Peptide deformylase, the bacterial enzyme that trims the formyl group from the first methionine of new proteins, presents a mixed surface at this site. Greasy side chains (Met88, Phe98, Phe99, Phe154 and Trp155) lie among acidic ones (Glu85, Asp87, Glu96, Glu124 and Glu151). A binder has to cover the first group without leaving the second unsatisfied, and a side chain that suits one may offend the other.

The target chain reads: MTVKRIKKYGAEILREKSKEITDFGKKTRDLFDNLEDTLAKAGGLGLAAPQIGIGLRAFVAFDKDKRRIFRIVNPEVLYTDDEEEIDMEGCLSFPEIFFSINRPKSVLIRGLTNSGKKIEIKAEGLLARCFLHEIEHLDGILIIDHASSQEKQFWQERLKQITSSTKK

The binder is a nanobody, a single antibody domain that makes contact mainly through three loops, CDR1 to CDR3. The starting design reads: QVQLQESGGGLVQAGGSLRLSCAASGSTVSTSIVLWYRQAPGKQREWVATMYYGGLLIYASSVEGRFTLSRDNAKNTVYLQMNSLKPEDTAVYYCNLYGGGRFYWGQGTQVTVSS

The two are predicted to dock like this:
């Protein structure tokens, strides 16, 4: 069991574009074990590799309805639904903060498993929201980028506390 | 320690109104963020509205213009006024409070809108 420290808003790696994974051996298995262990300890529905300081295109996501975890390498969004919905989103990199964020109701993603097998996954609702959230992490896009100015202003003191602790 | 009690649910005809209450103890609604969620049978829990303690109110698009949040600080209670109710609004409604770095949930109150 290897729980990693979660990088918080202000950390440079959260704004960087992650690199593709080409090795599907022990290093990649260990990455996913670390992601799963960290997510399980912290609580939540997903975690991307940059959030544990690893600049690689990998994330884990938990499907509450089917009680299964996805291990996704090199994800690509193929389609999103034209219909969108607003919901409250939090993020482990923004402790105690959440924003109202508009996202497509469904998504089709492509990627690889941690063993390099090709997969395509259609997701709806909460799982779709989770997939899009985690994929954005891999491109340095964070939930604060979707937030209204009013919600950012409401949270501004907490945001300052988080960035101060990060020592940018 | 923090307890939330929802009330005001019931059976109402389409086009009718109900007012839900969320009475809090062990926490102060005027310095908390209070949210309403709902869950229809067989569906995922859906966000409805949020009251930020600074006065910002936000609503899901499906209820905006029909539902209104308010607060009575003396009674430590948040209200959800639901007007122009539709059968699609049928669900268990949950009060959710964020305070002291933690989320707390009520037990829910049933709203049934008949056509």
């Amino acid at each position: 069991m290897t729980v990693k420290r979660i990088k918080k808003y202000g950390a440079e790696i959260l704004r960087e574009k992650s690199k593709e994974i080409t090795d599907f051996g022990k290093k990649t298995r260990d990455l996913f074990d670390n992601l799963e262990d960290t997510l399980a300890k912290a609580g939540g529905l997903g975690l991307a590799a940059p959030q544990i300081g690893i600049g690689l295109r990998a994330f884990v996501a938990f499907d509450k309805d089917k009680r299964r975890i996805f291990r996704i390498v090199n994800p690509e969004v193929l389609y999103t639904d034209d219909e969108e919905e607003i919901d409250m989103e939090g993020c482990l990199s923004f402790p105690e903060i959440f924003f109202s964020i508009n996202r497509p109701k469904s998504v089709l993603i492509r990627g690889l498993t941690n063993s390099g097998k090709k997969i395509e996954i259609k997701a709806e609702g909460l799982l779709a929201r989770c997939f899009l959230h985690e994929i954005e992490h891999l491109d340095g896009i964070l939930i604060i980028d979707h937030a209204s100015s009013q919600e950012k202003q409401f949270w501004q003191e907490r945001l300052k506390q988080i960035t101060s602790s990060t020592k940018k | 320690q923090v307890q939330l009690q929802e009330s005001g649910g019931g059976l109402v005809q389409a086009g009718g109104s109900l007012r839900l209450s969320c009475a809090a103890s062990g926490s102060t609604v005027s310095t908390s963020i209070v949210l309403w969620y709902r869950q229809a049978p067989g569906k995922q829990r859906e966000w409805v509205a949020t009251m930020y303690y600074g006065g910002l109110l936000i609503y899901a698009s499906s209820v905006e213009g029909r539902f209104t949040l308010s607060r009575d600080n003396a009674k430590n209670t948040v209200y959800l006024q639901m007007n122009s109710l539709k059968p699609e609004d049928t669900a268990v409604y949950y009060c959710n409070l964020y305070g002291g770095g933690r989320f707390y949930w009520g037990q829910g109150t049933q709203v049934t809108v008949s056509s």

Residues are numbered sequentially along each chain shown, not by an antibody scheme. Every structure and every binding effect described here is a model's prediction, and experiments might show something different. Each step makes one substitution in the reference, the best design so far, and the substitution is kept only if the variant is predicted to bind better.

The first step is L56A, in CDR2. In the reference, the binder's Leu56 packs against the target's Gln150. The predicted consequence of L56A is much weakened binding. The model finds no dependable placement for the variant, so there are no new contacts to read. Alanine is nonpolar too but much smaller, and it probably offers too little surface to cover Gln150. The reference stays as it was.

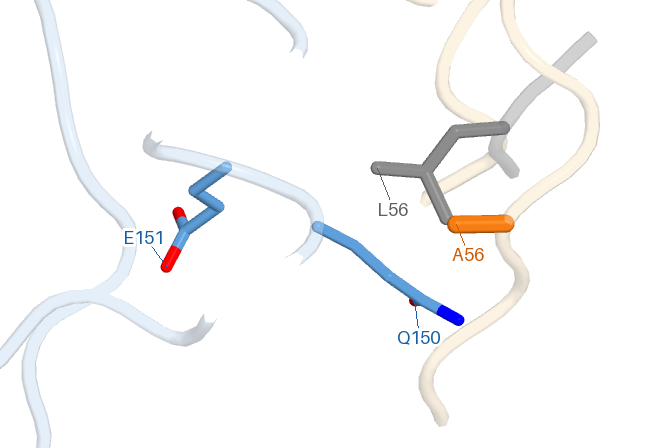
Close-up of L56A, with the old side chain in gray, the new one in orange and the target's Gln150 and Glu151 in blue. Only one of the repeated predictions is pictured each time, with dashes for its possible hydrogen bonds; the text follows the consensus of the predictions, so the two can differ.

The next step moves to CDR3 with F103A. The binder's Phe103 rests against the target's Phe98. Looking at F103A, the predicted binding verdict is strongly unfavorable. Again no trustworthy placement emerges. The likely reason is the loss of most of the nonpolar bulk that faced Phe98. The starting design remains the reference.

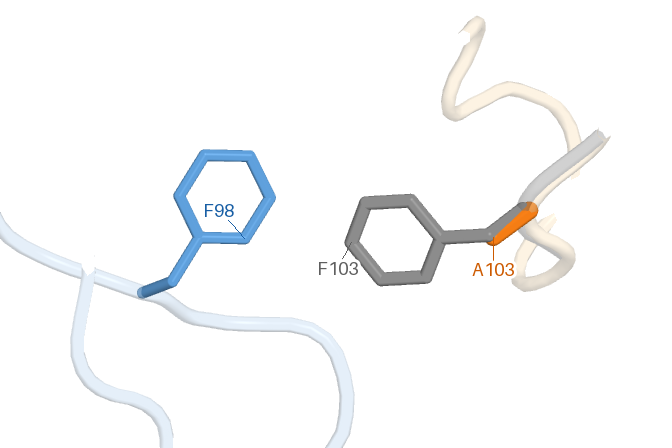
Close-up of F103A, laid onto the earlier design's pose, with the target's Phe98.

In CDR2, the binder's Ile58 sits against the target's Met88, and the substitution is I58F. Once the I58F variant is adopted, the binder is predicted to bind the target far more loosely. The model cannot place the variant with any certainty. Phenylalanine keeps the nonpolar character but is larger, so a poor fit in the space isoleucine occupied is a reasonable inference. Ile58 is retained.

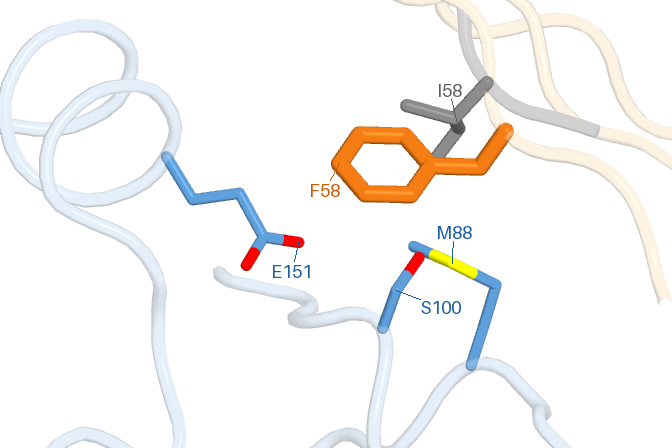
Close-up of I58F, with the target's Met88, Ser100 and Glu151.

Y53Q comes next, also in CDR2, where the binder's Tyr53 packs on the target's Phe154. In this model, Y53Q appears to leave the binder much worse at binding the target. Glutamine trades an aromatic ring for a flexible, polar amide, but with no reliable pose to inspect, the contacts do not explain the result. Tyr53 stays in the reference.

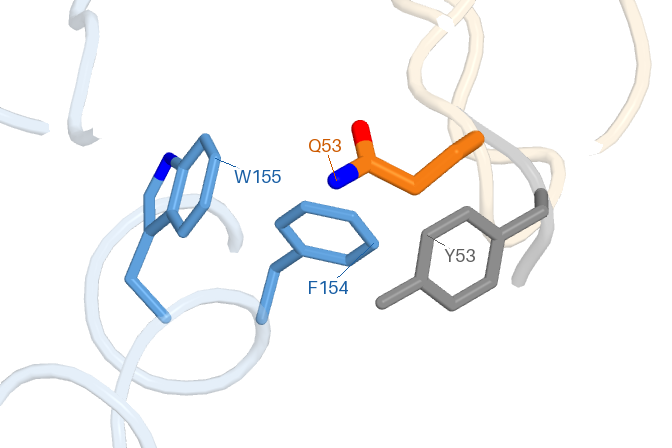
Close-up of Y53Q, with the target's Phe154 and Trp155.

One position earlier, the step is Y52W. The binder's Tyr52 does two jobs: it hydrogen-bonds to the target's Glu151, and it packs on Glu151, Phe154 and Trp155. The predicted consequence of Y52W is much weakened binding, with no settled placement. Tryptophan is aromatic but bulkier, and it lacks tyrosine's hydroxyl; either difference could be responsible. The substitution is not kept.

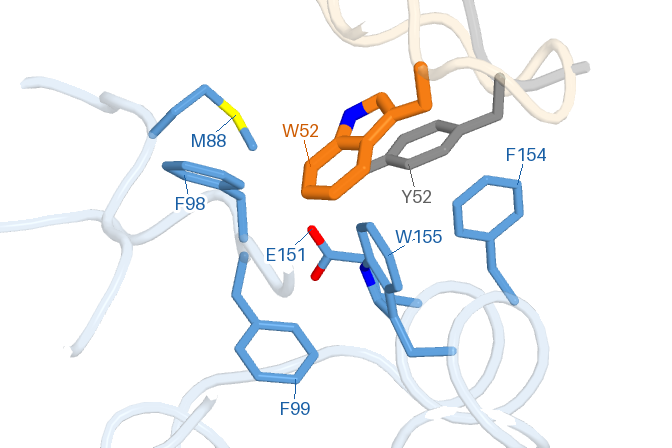
Close-up of Y52W, with the target's Met88, Phe98, Phe99, Glu151, Phe154 and Trp155.

The following step is Y53H, again replacing the tyrosine that packs on the target's Phe154. Looking at Y53H, the predicted binding verdict is strongly unfavorable. Histidine retains an aromatic ring, though a smaller and more polar one. Since the model commits to no pose, the contacts cannot show which difference matters. The reference is unchanged.

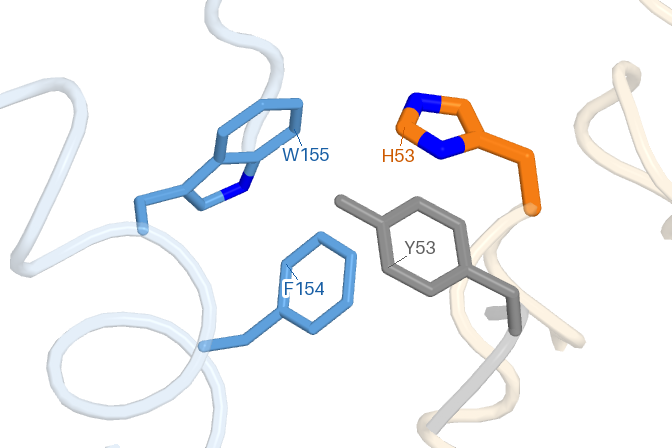
Close-up of Y53H, with the target's Phe154 and Trp155.

Y52E puts an acid where the binder's Tyr52 bonds to Glu151 and packs on Glu151, Phe154 and Trp155. Once the Y52E variant is adopted, the binder is predicted to bind the target far more loosely, and its placement is unresolved. Here the plausible reason is charge: a carboxylate set beside the target's own Glu151 should be repelled. Tyr52 is kept.

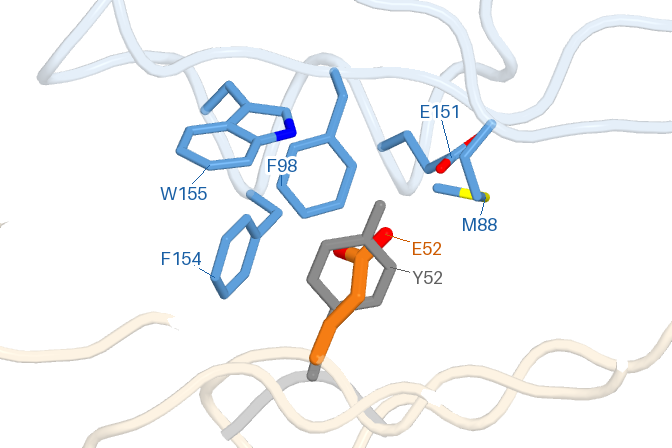
Close-up of Y52E, laid onto the earlier design's pose, with the target's Met88, Phe98, Glu151, Phe154 and Trp155.

Attention now turns to CDR1 and L35F. The binder's Leu35 packs on the target's Phe98. In this model, L35F appears to leave the binder better at binding the target. Phe35 now packs on Met88, the binder's Thr50 also meets Met88, and Tyr52 gains a hydrogen bond to the backbone of Phe98. There are losses too: Ile33 no longer touches Phe154, and Gln44 gives up its hydrogen bonds to Asp65 and to the backbone of Leu126. The larger aromatic side chain probably gains more nonpolar contact than those losses cost. L35F is carried forward, and the reference now has Phe35.

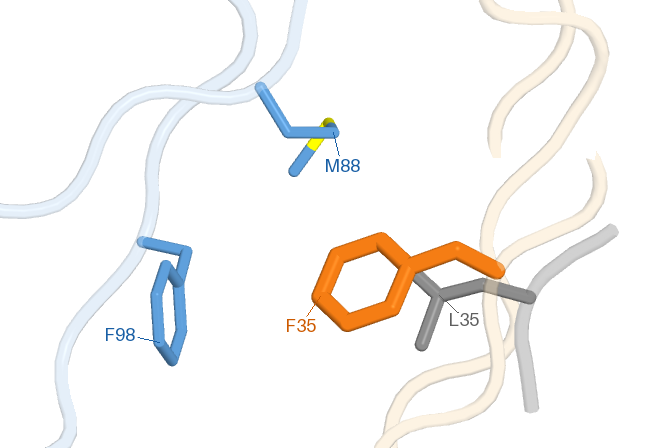
Close-up of L35F, with the target's Met88 and Phe98.

On this new reference, the step is I58N, replacing the binder's Ile58 where it packs on the target's Met88. The predicted consequence of I58N is much weakened binding. This time there is a pose to examine: Asn58 hydrogen-bonds to Glu151, but the contact with Met88 is gone, and Tyr52 no longer packs on Glu151. A polar amide is a poor partner for Met88, and the new hydrogen bond seems not to repay the loss. Ile58 remains.

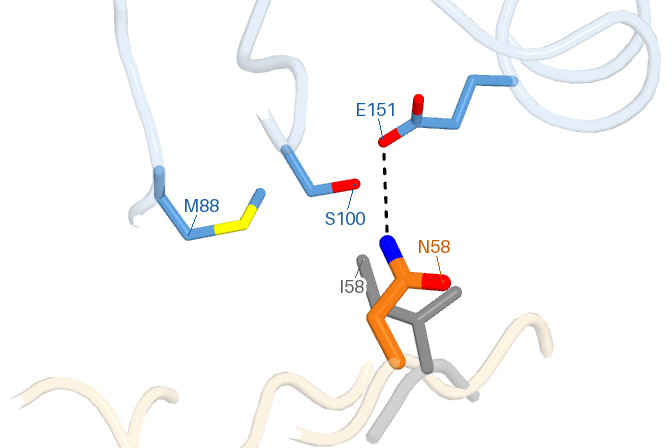
Close-up of I58N, with the target's Met88, Ser100 and Glu151.

Y53Q returns, this time in the reference that carries Phe35. The binder's Tyr53 still packs on the target's Phe154. Looking at Y53Q here, the predicted binding verdict is favorable. Gln53 packs on both Phe154 and Trp155, and Tyr52 gains contact with Met88. Glutamine's flexible chain can evidently lie against these rings in the model. Why the same substitution fared so badly beside Leu35 is not clear from the contacts; the two positions may be coupled, or the model may be uncertain. Y53Q is carried forward, so the reference now has Phe35 and Gln53.

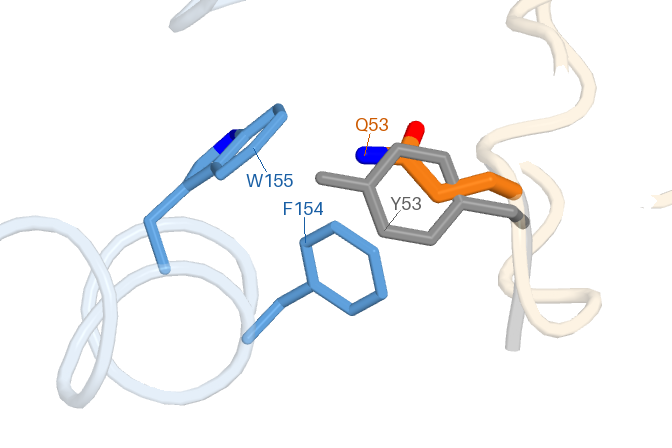
Close-up of Y53Q in the Phe35 background, with the target's Phe154 and Trp155.

The next step is Y52V. By now the binder's Tyr52 packs on the target's Met88, Glu151, Phe154 and Trp155, and hydrogen-bonds to both Glu151 and the backbone of Phe98. Once the Y52V variant is adopted, the binder is predicted to bind the target far more loosely, with no convincing placement. Valine is nonpolar but small, and it has neither ring nor hydroxyl, so it probably cannot replace either part of tyrosine's role. Tyr52 stays.

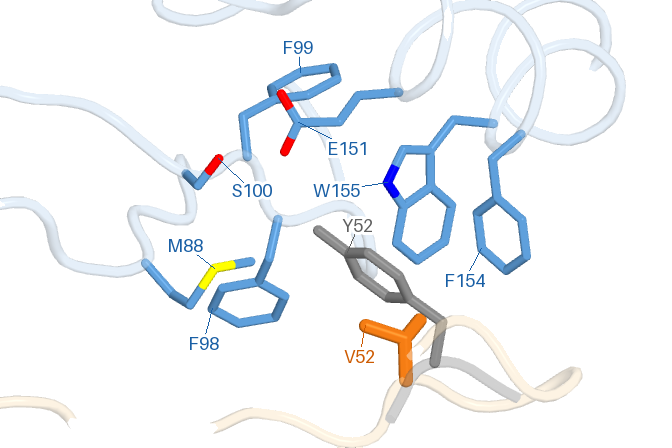
Close-up of Y52V, with the target's Met88, Phe98, Phe99, Ser100, Glu151, Phe154 and Trp155.

In CDR3, F103I replaces the phenylalanine that packs on the target's Phe98. In this model, F103I appears to leave the binder about as good at binding the target as before. Ile103 still packs on Phe98, and the binder's Tyr37 adds a contact with Asp87. Isoleucine has nonpolar bulk enough, it seems, to do the same work without an aromatic ring. With no predicted gain, the substitution is not carried forward, and Phe103 remains.

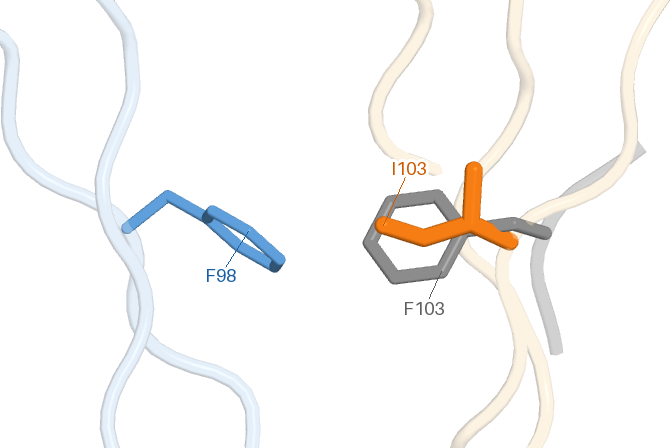
Close-up of F103I, with the target's Phe98.

I33F enlarges a CDR1 side chain. The binder's Ile33 packs on the target's Phe98 and Trp155. The predicted consequence of I33F is much weakened binding, and the model gives no firm pose. Phenylalanine is just as greasy, so size is the likelier problem: the space between the binder and these two rings may be too tight for it. The reference keeps Ile33.

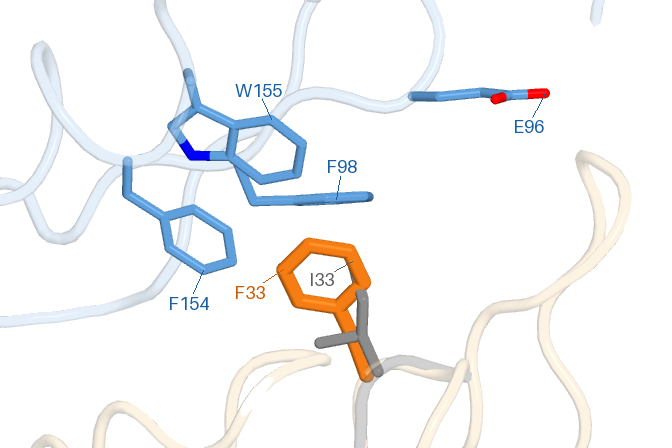
Close-up of I33F, with the target's Glu96, Phe98, Phe154 and Trp155.

Q53G removes the side chain that packs on the target's Phe154 and Trp155. Looking at Q53G, the predicted binding verdict is strongly unfavorable. Gly53 only grazes Phe154, and its contact with Trp155 disappears. The simplest inference is that glycine has no side chain with which to cover the two rings. Gln53 stays.

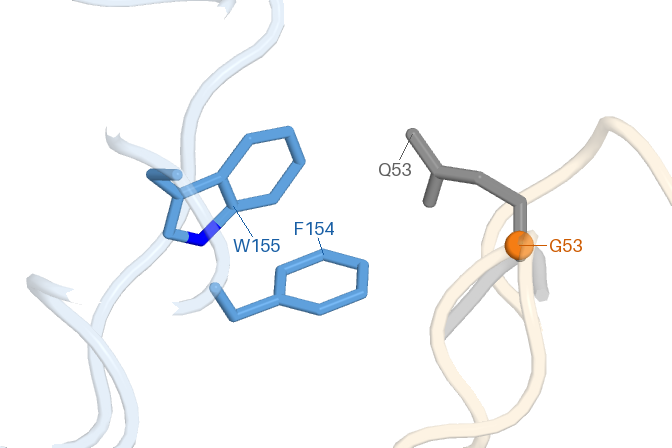
Close-up of Q53G, with the target's Phe154 and Trp155.

At the same position, Q53F swaps the amide for an aromatic ring against the target's Phe154 and Trp155. Once the Q53F variant is adopted, the binder is predicted to bind the target more loosely, a plain loss though not a drastic one. Phe53 packs on the same two residues, but the neighboring Tyr52 loses its contact with Met88. That lost contact may account for the result. The substitution is dropped.

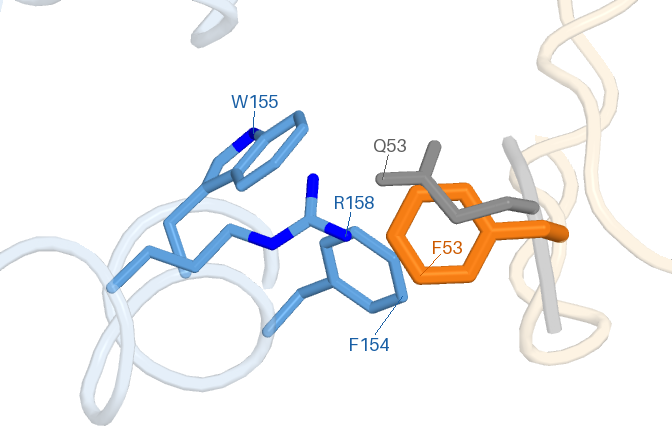
Close-up of Q53F, with the target's Phe154, Trp155 and Arg158.

I33G strips the side chain from the CDR1 position that packs on the target's Phe98 and Trp155. In this model, I33G appears to leave the binder much worse at binding the target. The whole pose shifts. Gly33 merely skims Phe154, while Phe35 loses Phe98, Tyr37 loses its hydrogen bond to Asp87, and Tyr52 loses Met88. New contacts appear, from Gln44 to Lys64, Ile58 to Ser100 and Tyr98 to Phe154, but they do not compensate. Without isoleucine's nonpolar bulk, the binder probably loses an anchor. Ile33 is retained.

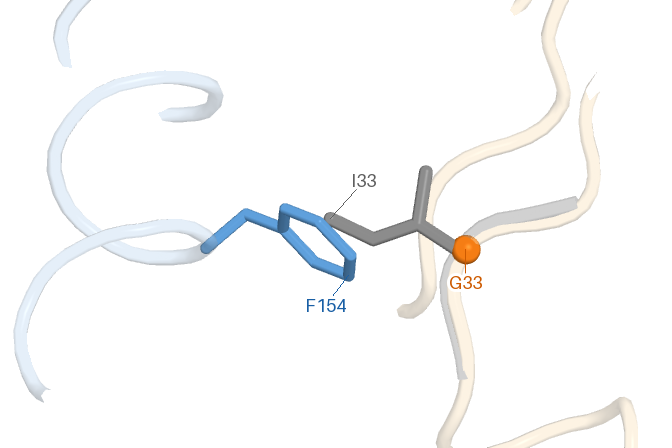
Close-up of I33G, with the old binder laid onto the new pose, and the target's Phe154.

Y52W is tried once more, now in the reference with Phe35 and Gln53. Tyr52 has the same wide set of partners as at the Y52V step. The predicted consequence of Y52W is much weakened binding, and no reliable placement is found. As before, tryptophan's greater bulk or its missing hydroxyl could be to blame. Tyr52 stays in place.

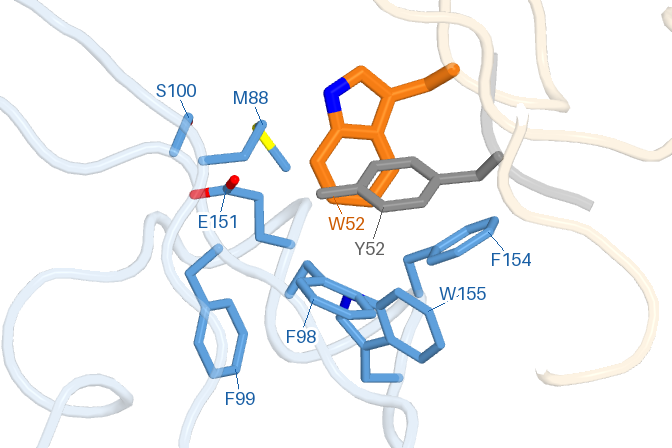
Close-up of Y52W in the Phe35 and Gln53 background, with the target's Met88, Phe98, Phe99, Ser100, Glu151, Phe154 and Trp155.

The best design overall is therefore the starting nanobody with L35F and Y53Q, predicted to bind far better than the start: QVQLQESGGGLVQAGGSLRLSCAASGSTVSTSIVFWYRQAPGKQREWVATMYQGGLLIYASSVEGRFTLSRDNAKNTVYLQMNSLKPEDTAVYYCNLYGGGRFYWGQGTQVTVSS

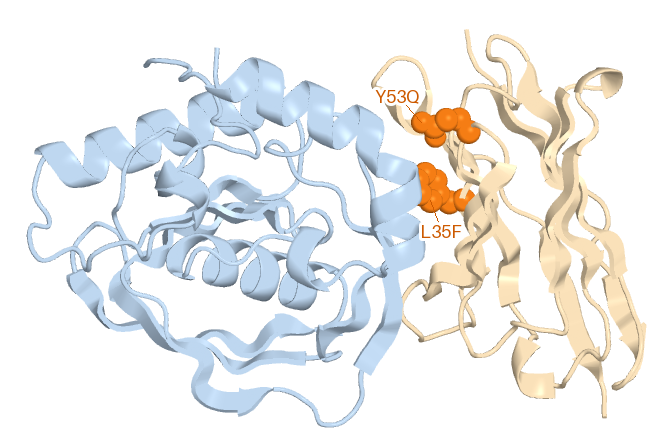
The whole final complex, with the target in pale blue, the binder in pale orange, and the side chains that differ from the start as orange spheres.

What does this target want from a binder? The predictions favor nonpolar side chains of the right size over Met88 and Phe98. At position 35, phenylalanine is preferred to leucine. At 33 and 58, isoleucine is preferred to everything tried: phenylalanine fails at both, glycine fails at 33, and polar asparagine fails at 58. Position 103 needs nonpolar bulk, which phenylalanine and isoleucine supply equally well and alanine does not. Leucine at 56 also seems worth keeping, though alanine is the only alternative tested.

Position 52 is the most demanding. Tyrosine combines a ring for the greasy residues with a hydrogen bond to Glu151, and tryptophan, glutamate and valine are all predicted to be much worse. Position 53 calls for a side chain that covers Phe154 and Trp155 without disturbing Tyr52. Glutamine does this beside Phe35, but its poor showing beside Leu35 means the preference should not be assumed in other backgrounds.

The model also draws the binder's Arg45 in a salt bridge with Asp87 and Tyr98 packed on Glu96 and Phe98, but no substitution tests either. What the predictions advise against is trimming side chains that cover the greasy patch, overfilling positions 33 and 58, and placing a negative charge beside Glu151.